The target is an acyl-CoA dehydrogenase family protein from Burkholderiaceae.

Target sequence: MNLADDPKLATLTRTSNAIANPLMLDDVIAEIAARRDEFDQLSHVPRDMIATMKRARIFRASTPKCFGGDALAPADFLRVLERIAVADGSTAWVAAFGSANVYLAALPVETQREIYANGPDQVFAGGLYPIQPAAAAAGGWTVSGQWHFASGCKGADWIGVGIGGAPAGSDSPNAGKPLTAVFRAEEVEIVDNWDVVGMQGTGSHDLRLKDKFVADSWTFMRGSSA

Starting minibinder sequence: GDDDLDEILEEIEDLDDDDDDIAKILIKLFRILLDDDEEKQRNNRELLELDSDPDRKSRRIYPNDYEIFEEMFEKMEKVFMAIVEKFRRRRR

In silico complex, binder last:
Amino acid sequence: MNLADDPKLATLTRTSNAIANPLMLDDVIAEIAARRDEFDQLSHVPRDMIATMKRARIFRASTPKCFGGDALAPADFLRVLERIAVADGSTAWVAAFGSANVYLAALPVETQREIYANGPDQVFAGGLYPIQPAAAAAGGWTVSGQWHFASGCKGADWIGVGIGGAPAGSDSPNAGKPLTAVFRAEEVEIVDNWDVVGMQGTGSHDLRLKDKFVADSWTFMRGSSA
Amino acid sequence: GDDDLDEILEEIEDLDDDDDDIAKILIKLFRILLDDDEEKQRNNRELLELDSDPDRKSRRIYPNDYEIFEEMFEKMEKVFMAIVEKFRRRRR
Repeated sequence: MNLADDPKLATLTRTSNAIANPLMLDDVIAEIAARRDEFDQLSHVPRDMIATMKRARIFRASTPKCFGGDALAPADFLRVLERIAVADGSTAWVAAFGSANVYLAALPVETQREIYANGPDQVFAGGLYPIQPAAAAAGGWTVSGQWHFASGCKGADWIGVGIGGAPAGSDSPNAGKPLTAVFRAEEVEIVDNWDVVGMQGTGSHDLRLKDKFVADSWTFMRGSSA
Repeated sequence: GDDDLDEILEEIEDLDDDDDDIAKILIKLFRILLDDDEEKQRNNRELLELDSDPDRKSRRIYPNDYEIFEEMFEKMEKVFMAIVEKFRRRRR
């Protein structure tokens, strides 16, 4: 089924033109379709494609206006993702999870200002599984471990990993609750181990860290807000 | 809701490994999320008109419904894991 021919979605697509530059979005989708076999061969969406997607406003779609984003409603964002998915499912997946504001909203506002200091098109990737233990340190945590399924990690600006907080029953404010720790992507080792049939272009490689410090203000409990 | 997601998960179990094509699964998921969003936007409009809770209002720097985005991504993660588990097994 071609979703472009669905009258409901065709109407919604027209109302979503304010979301991304329409001329750029059509060109980007054509480029994705033309390059999807390349992405599979690379086992990721390459950074030049990510940069093109940023210019088409895909990665600022959900970023708040106070940080220079388009602040799209969920339905408008979903319509953009659907158009990308028609061209390549892996790239649509990367666009969905790479939209950083969904993950970053729970960080302190001052941390969010630092993330968006260089613009609204910040790309996120996250390794959620498995939660790794971290050692308490002054003002934060020392993080070591390996995480799986970090879709889009090779094109990300920021990477989140799941860590265990203080043990249940301790005096820590987050006792018994896991945290997500956010790092600049260049601080995180990517383990080139994504080798599957289908979805190769998601680039859902493993992440690795050894003895990396993260401040408390760069951690959050999933499901909380700043 | 949940019944719709269960249908997608069952469809993934029956996939052959190629042209049936993960894009079709993702498009179905996005369609379901769009339908869920329409219902939630209607309900949230009514609740916001009646609700004076300051903590809920503090989320307004995120454009509408952070909770809707969270639910969207939880469902997407679940579908992603099902696809990966299916195709990892078939590669053996």

All structures and binding effects described here come from predictions of the complex, not from measurements.

The first design carries M76A. Binder Met76, in helix 4, packs against target Trp93, Ala96 and Phe97. The mutation is computed to be unfavorable, and the starting sequence remains the incumbent. Alanine reaches only Phe97, so it probably leaves part of this hydrophobic surface uncovered.

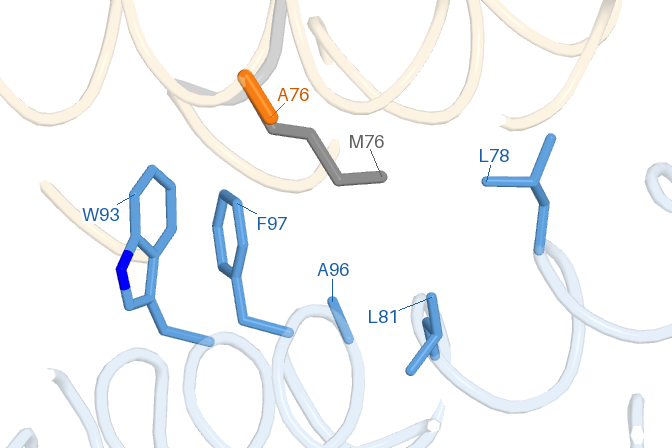
M76A near target Trp93, Ala96 and Phe97, with the old side chain gray, the new one orange and target residues blue. Each close-up shows one of several predicted models, with close polar atoms joined by dashes; the description keeps to bonds found in a majority of the models.

The second design combines Y66A, F69Y and M76A, all in helix 4. Besides the Met76 contacts, these involve Tyr66, which packs on target Val102 and hydrogen-bonds to its backbone, and Phe69, which lies against target Pro74, Phe77 and Val102. The combination is computed to be neutral and is not kept. Ala66 meets target Gly223, Tyr69 retains Pro74 and Val102, and Ala76 touches Trp93 and Phe97. New contacts elsewhere, such as binder Phe30 with target Ala92, may offset the losses.

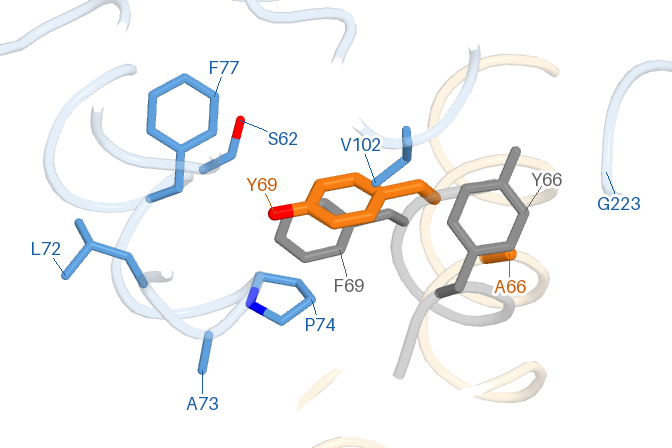
Y66A and F69Y near target Pro74, Phe77, Val102 and Gly223.

R59Y, F80Y and V84E come next. Binder loop residue Arg59 has no stable contact; in helix 4, Phe80 packs among target Trp93, Phe149, Trp194 and Met199, and Val84 against Phe149 and Trp194. Together they are computed to be unfavorable. Tyr59 only grazes the target, Tyr80 packs on Trp93 and Phe97 and hydrogen-bonds to the Phe149 backbone, and Glu84 keeps only Phe149. A hydroxyl and a charge may suit this nonpolar patch poorly, though their effects cannot be separated.

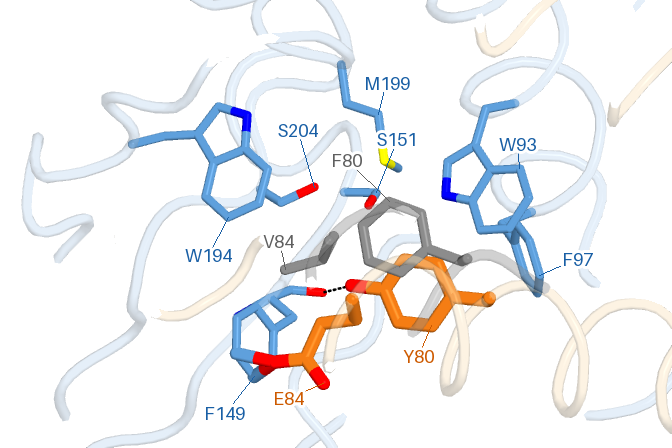
F80Y and V84E near target Trp93, Phe149, Trp194 and Met199.

In helix 2, L26T replaces a leucine resting on target Gly89 and Trp93. This mutation is computed to be favorable, and the design becomes the incumbent. Thr26 still packs on Trp93 and now also hydrogen-bonds to it, while binder Leu29 gains contact with the same ring. A small hydroxyl-bearing side chain plausibly suits tryptophan, whose largely nonpolar ring carries a polar NH.

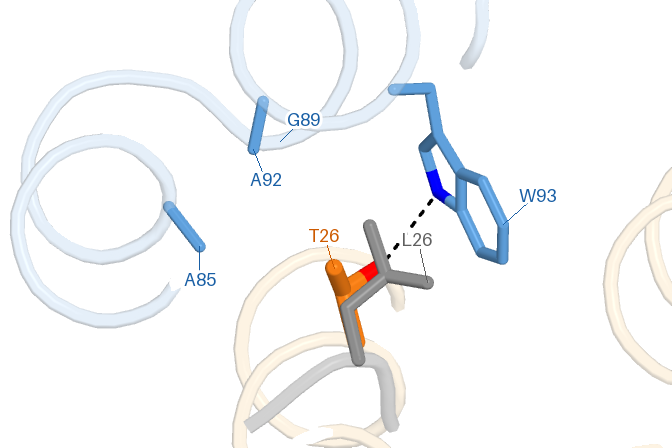
L26T beside target Gly89 and Trp93.

F80L alters the binder phenylalanine that now contacts target Trp93, Phe97, Met199 and Thr202. The effect is computed to be strongly unfavorable. Leucine retains only Trp93 and Met199, and binder Phe87 and Arg89 lose their contacts with target Val197. The broad phenyl ring probably fills this site and helps seat the end of helix 4 in a way leucine cannot.

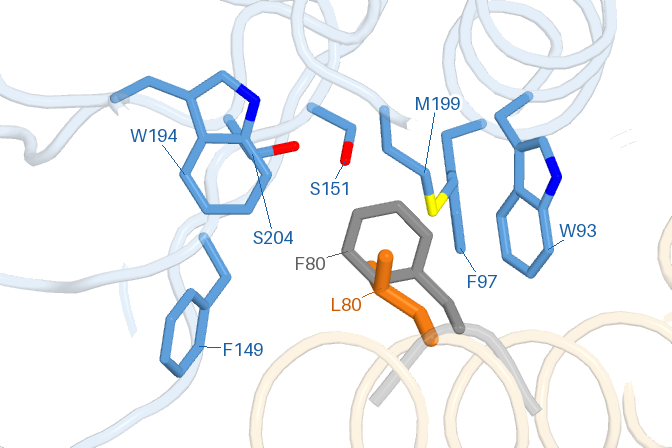
F80L near target Trp93, Phe97 and Met199.

The next mutation, D65Y, falls at a helix 4 position with no lasting target contact. It is computed to be favorable and joins L26T in the incumbent. The binder shifts, and Tyr65 packs on target Ala71 and Leu72 while hydrogen-bonding to the Leu72 backbone. Tyrosine likely extends the interface because it can both reach this loop and satisfy an exposed backbone group.

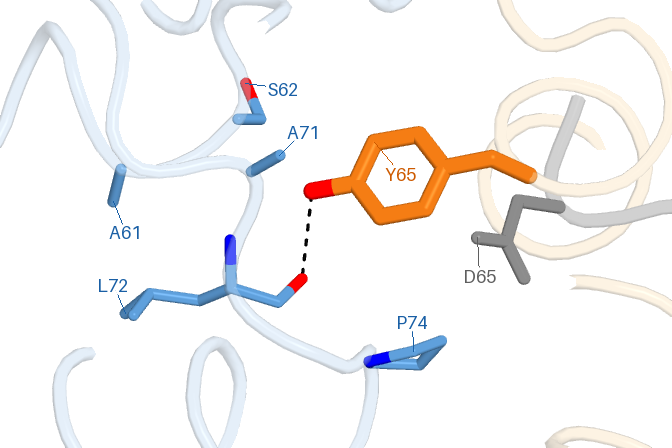
D65Y beside target Ala71 and Leu72.

L33Y enlarges a helix 2 residue that packs on target Leu78. The substitution is computed to be unfavorable. Tyr33 finds no stable partner, the pose moves, and binder Leu29 leaves target Trp93. Leucine against leucine appears to be a fit that the larger, rigid ring cannot reproduce.

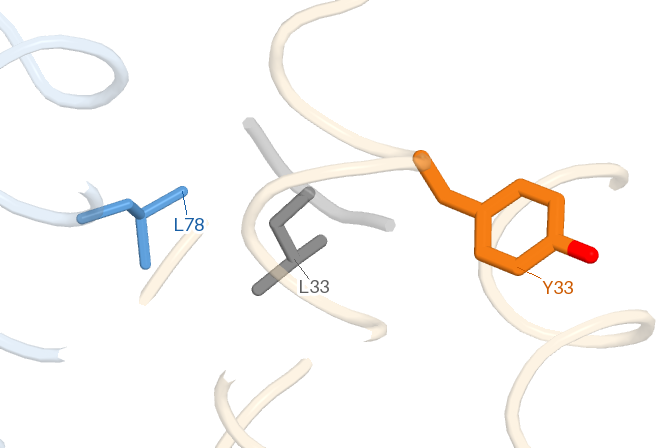
L33Y beside target Leu78.

Another design joins I61T, M76A and R88Q. Binder loop residue Ile61 packs on target Pro64, Cys66, Phe67 and Val109; Met76 now touches Trp93; and Arg88, also in a loop, lies against Phe149 and Val196. This set is computed to be strongly unfavorable. Thr61 disengages, Ala76 keeps Trp93, Gln88 only brushes the surface, and the binder shifts. Losing the isoleucine's hydrophobic packing is a plausible cause, although M76A was already costly alone.

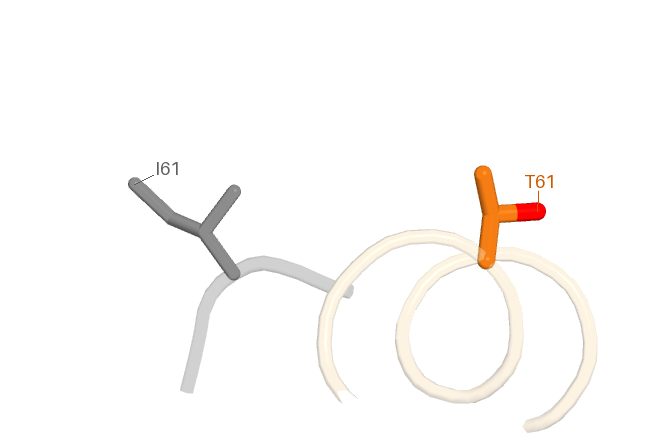
I61T, with the old binder superposed on the new pose and no target residue near enough to draw.

D18E, L33S and M76I change a binder loop aspartate without target contacts, the leucine on target Leu78 and the methionine on target Trp93. The outcome is computed to be strongly unfavorable. Neither Glu18 nor Ser33 engages the target, while Ile76 touches Trp93 and Phe97. The pose shifts and binder Tyr65 loses its hold on target Ala71 and Leu72. Serine may be too small and polar for Leu78, but its share of the loss is unknown.

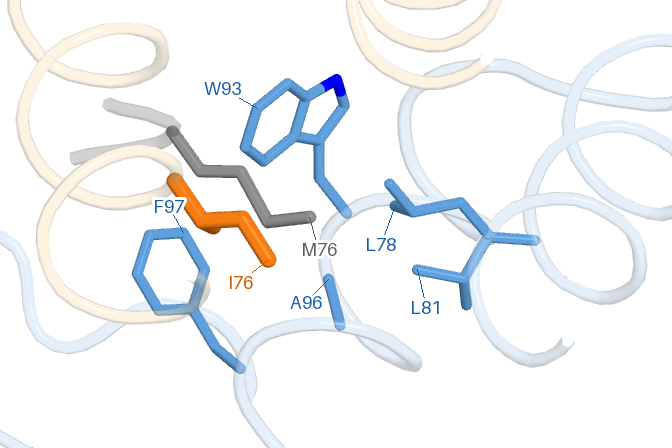
M76I near target Trp93 and Phe97.

D19F replaces a helix 2 aspartate that packs on target Gly198 and hydrogen-bonds to its backbone. This change is computed to be unfavorable. Phe19 packs extensively, on target Gly89, Ser90, Trp93, Met199 and Thr202, but the binder moves and its Thr26 loses the hydrogen bond to Trp93. The ring seems to gain its contacts at the expense of existing ones.

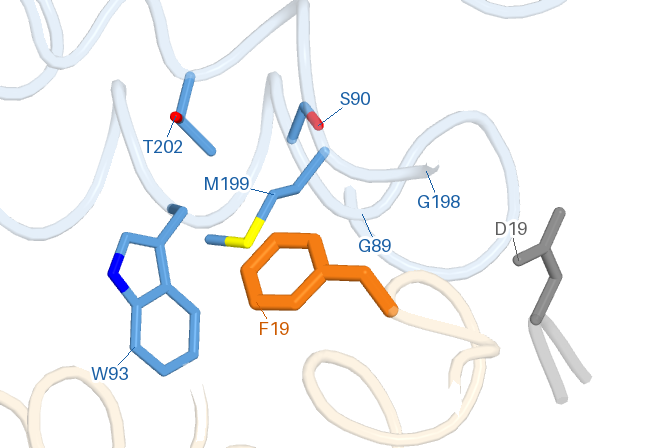
D19F near target Gly89, Trp93 and Met199, with the old binder superposed on the new pose.

In helix 4, I83M changes an isoleucine that contacts target Met199. The mutation is computed to be neutral, so the incumbent stands. Met83 keeps Met199 and adds Trp93, while elsewhere binder Asp20 pairs with target Arg36 and binder Asp19 loses its hydrogen bond. The position apparently tolerates different nonpolar shapes.

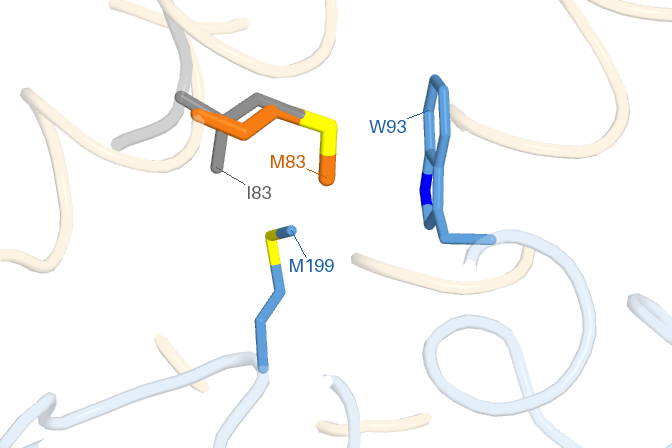
I83M beside target Trp93 and Met199.

R59K, Y65F and E77S are tested together. Binder Arg59 grazes target Val109, and Tyr65 holds target Ala71 and Leu72. Glu77, in helix 4, packs on target Phe97, hydrogen-bonds to Tyr103 and forms a salt bridge with Arg222. The design is computed to be unfavorable. Lys59 makes no stable contact, Phe65 moves to target Ser62, Pro64 and Val102, and Ser77 scarcely reaches Phe97. Removing either the tyrosine hydroxyl or the glutamate charge could explain the decline.

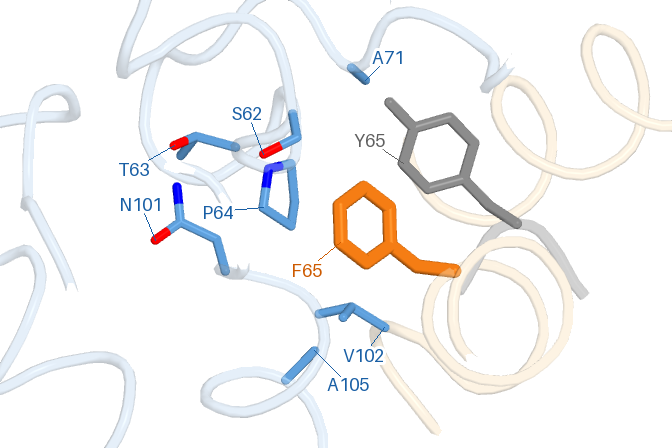
Y65F near target Ser62, Pro64, Ala71 and Val102.

The following design carries D17N, M76N and R91Q. Binder loop residue Asp17 rests on target Val197, Met76 on Trp93, and Arg91, near the C terminus, has no stable partner. These mutations are computed to be strongly unfavorable. Asn17 and Asn76 keep the same partners and Gln91 reaches Val197, but the pose shifts and binder Asp19 and Tyr66 lose hydrogen bonds to the target backbone. An amide may be ill suited to the nonpolar site at 76, though the contacts do not single it out.

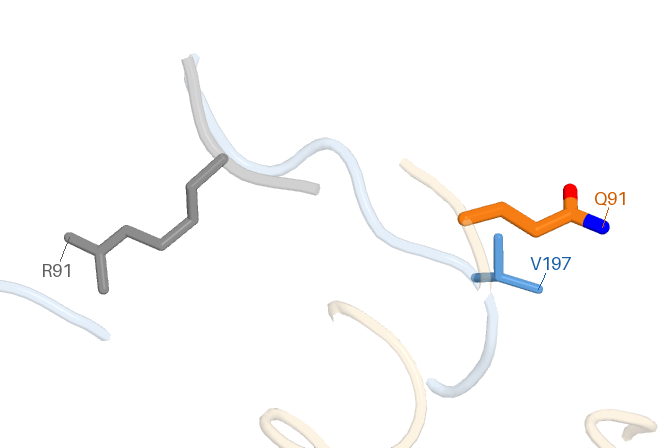
R91Q beside target Val197, with the old binder superposed on the new pose.

L48I alters a helix 3 leucine that has no persistent target contact. Its effect is computed to be neutral, and it is not retained. Ile48 touches target Pro74, an addition probably too peripheral to matter.

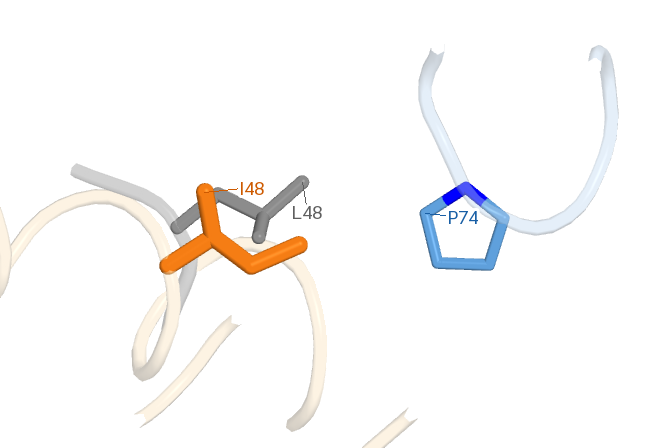
L48I beside target Pro74.

D19Q, M81Y and I83L follow. Binder Asp19 contacts target Gly198, while in helix 4 Met81 packs on target Phe149 and Ile83 on Met199. The combination is computed to be favorable, and all three mutations enter the incumbent. Gln19 hydrogen-bonds to target Arg36, Asp37 and Asp40, Tyr81 stays on Phe149, and Leu83 touches Trp93 and Met199. Binder Asp20 and Glu38 gain salt bridges to target Arg36 and Arg79, respectively. A neutral amide, both donor and acceptor, should suit the mixed charges around Gln19, but no mutation here can be credited alone.

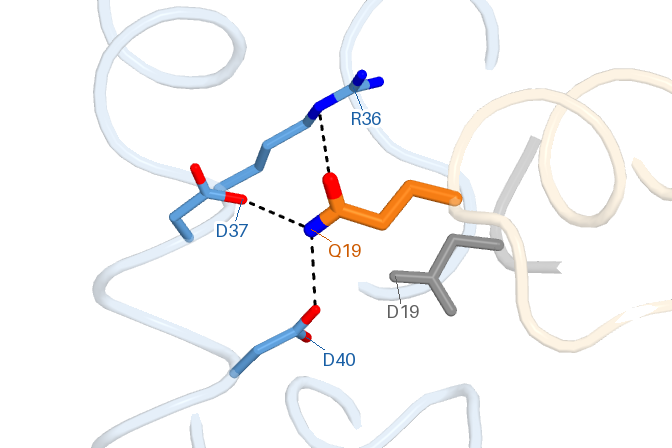
D19Q near target Arg36, Asp37 and Asp40, with the old binder superposed on the new pose.

Next come I27V, R31H and E77Q. In helix 2, Ile27 packs on target Glu82, Ala85 and Val86, and Arg31 forms a salt bridge with Glu82; binder Glu77 still engages target Phe97, Tyr103 and Arg222. The set is computed to be unfavorable. Val27 keeps its partners, His31 only skims Glu82, and Gln77 retains Phe97 and Tyr103 but not Arg222. The loss of charge pairing at 31, 77 or both is the likeliest reason.

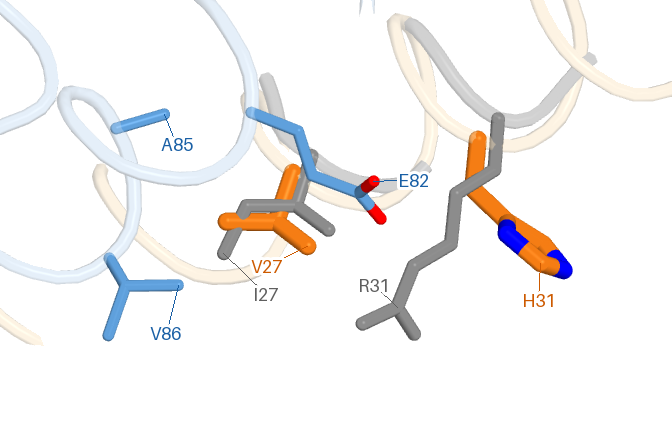
I27V and R31H near target Glu82, Ala85 and Val86.

I68M, M76A and Y81M change helix 4 residues that pack on target Pro74, Trp93 and Phe149, respectively. They are jointly computed to be unfavorable. Each replacement keeps its partner, so the local contacts explain little, although binder Glu38 loses its salt bridge to target Arg79. The small alanine is a suspect, given its earlier result alone.

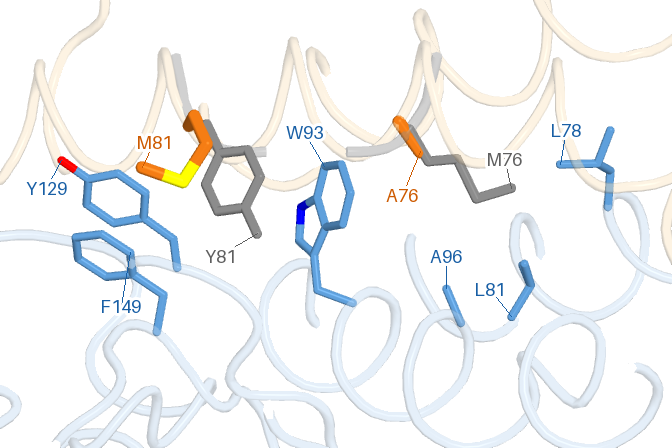
M76A and Y81M near target Trp93 and Phe149.

D17N, Y66S and E77F form another design. Binder Asp17 lies on target Val197, and Glu77 contacts Phe97, Tyr103 and Arg222. Binder Tyr66 now packs on target Pro64, Asn101, Val102 and Ala105, with hydrogen bonds to Asn101 and the Ser62 backbone. The result is computed to be unfavorable. Asn17 adds a hydrogen bond to the Val197 backbone, but Ser66 barely reaches Val102, and Phe77 packs on Phe97 and Tyr103 without polar bonds. Either loss may matter, although the second design tolerated alanine at 66.

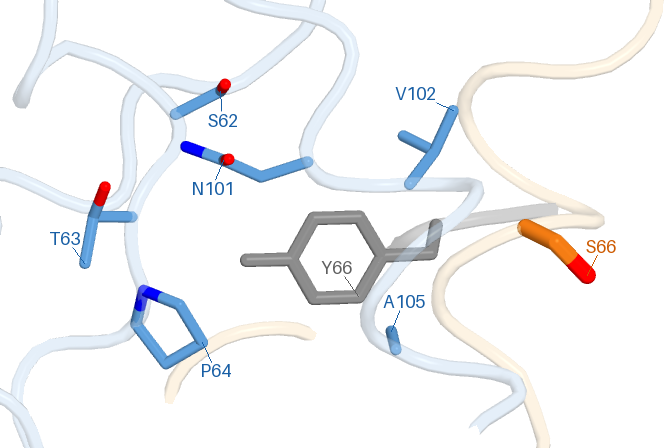
Y66S near target Ser62, Pro64, Asn101 and Val102.

The best design overall carries D19Q, L26T, D65Y, M81Y and I83L. Relative to the start it is computed to be strongly favorable, and its interface is predicted with confidence.

Final sequence: GDDDLDEILEEIEDLDDDQDDIAKITIKLFRILLDDDEEKQRNNRELLELDSDPDRKSRRIYPNYYEIFEEMFEKMEKVFYALVEKFRRRRR

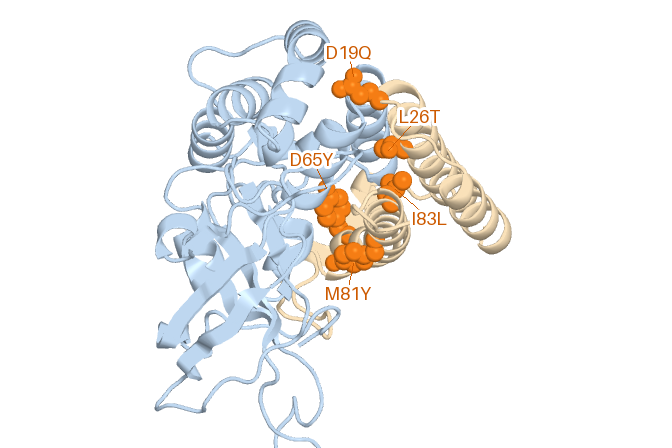
The final complex, with the target pale blue, the binder pale orange and side chains that differ from the start as orange spheres.

The predictions favor a binder whose helices 2 and 4 cover the hydrophobic surface around target Leu78, Trp93, Phe97 and Met199. Single mutations support phenylalanine at binder position 80, methionine over alanine at 76, and leucine over tyrosine at 33. Position 83 accepts several nonpolar side chains. Binder Phe30, Phe69, Phe73, Val84 and Phe87 extend this packing, and Ile61 adds a hydrophobic contact around target Pro64 and Phe67, although none was varied alone.

Polar groups are favored where they meet a specific partner: threonine at binder position 26 for target Trp93, and tyrosine at 65 for the target Leu72 backbone. Evidence from combined mutations also points to glutamine at 19 for target Arg36, Asp37 and Asp40, arginine at 31 for Glu82, and glutamate at 77 for Arg222; every design that replaces Glu77 is computed to be unfavorable. The predictions argue against shrinking the core side chains or making them polar, breaking those charge pairs, and adding bulky rings at 19 or 33, where they displace the binder from contacts it already makes.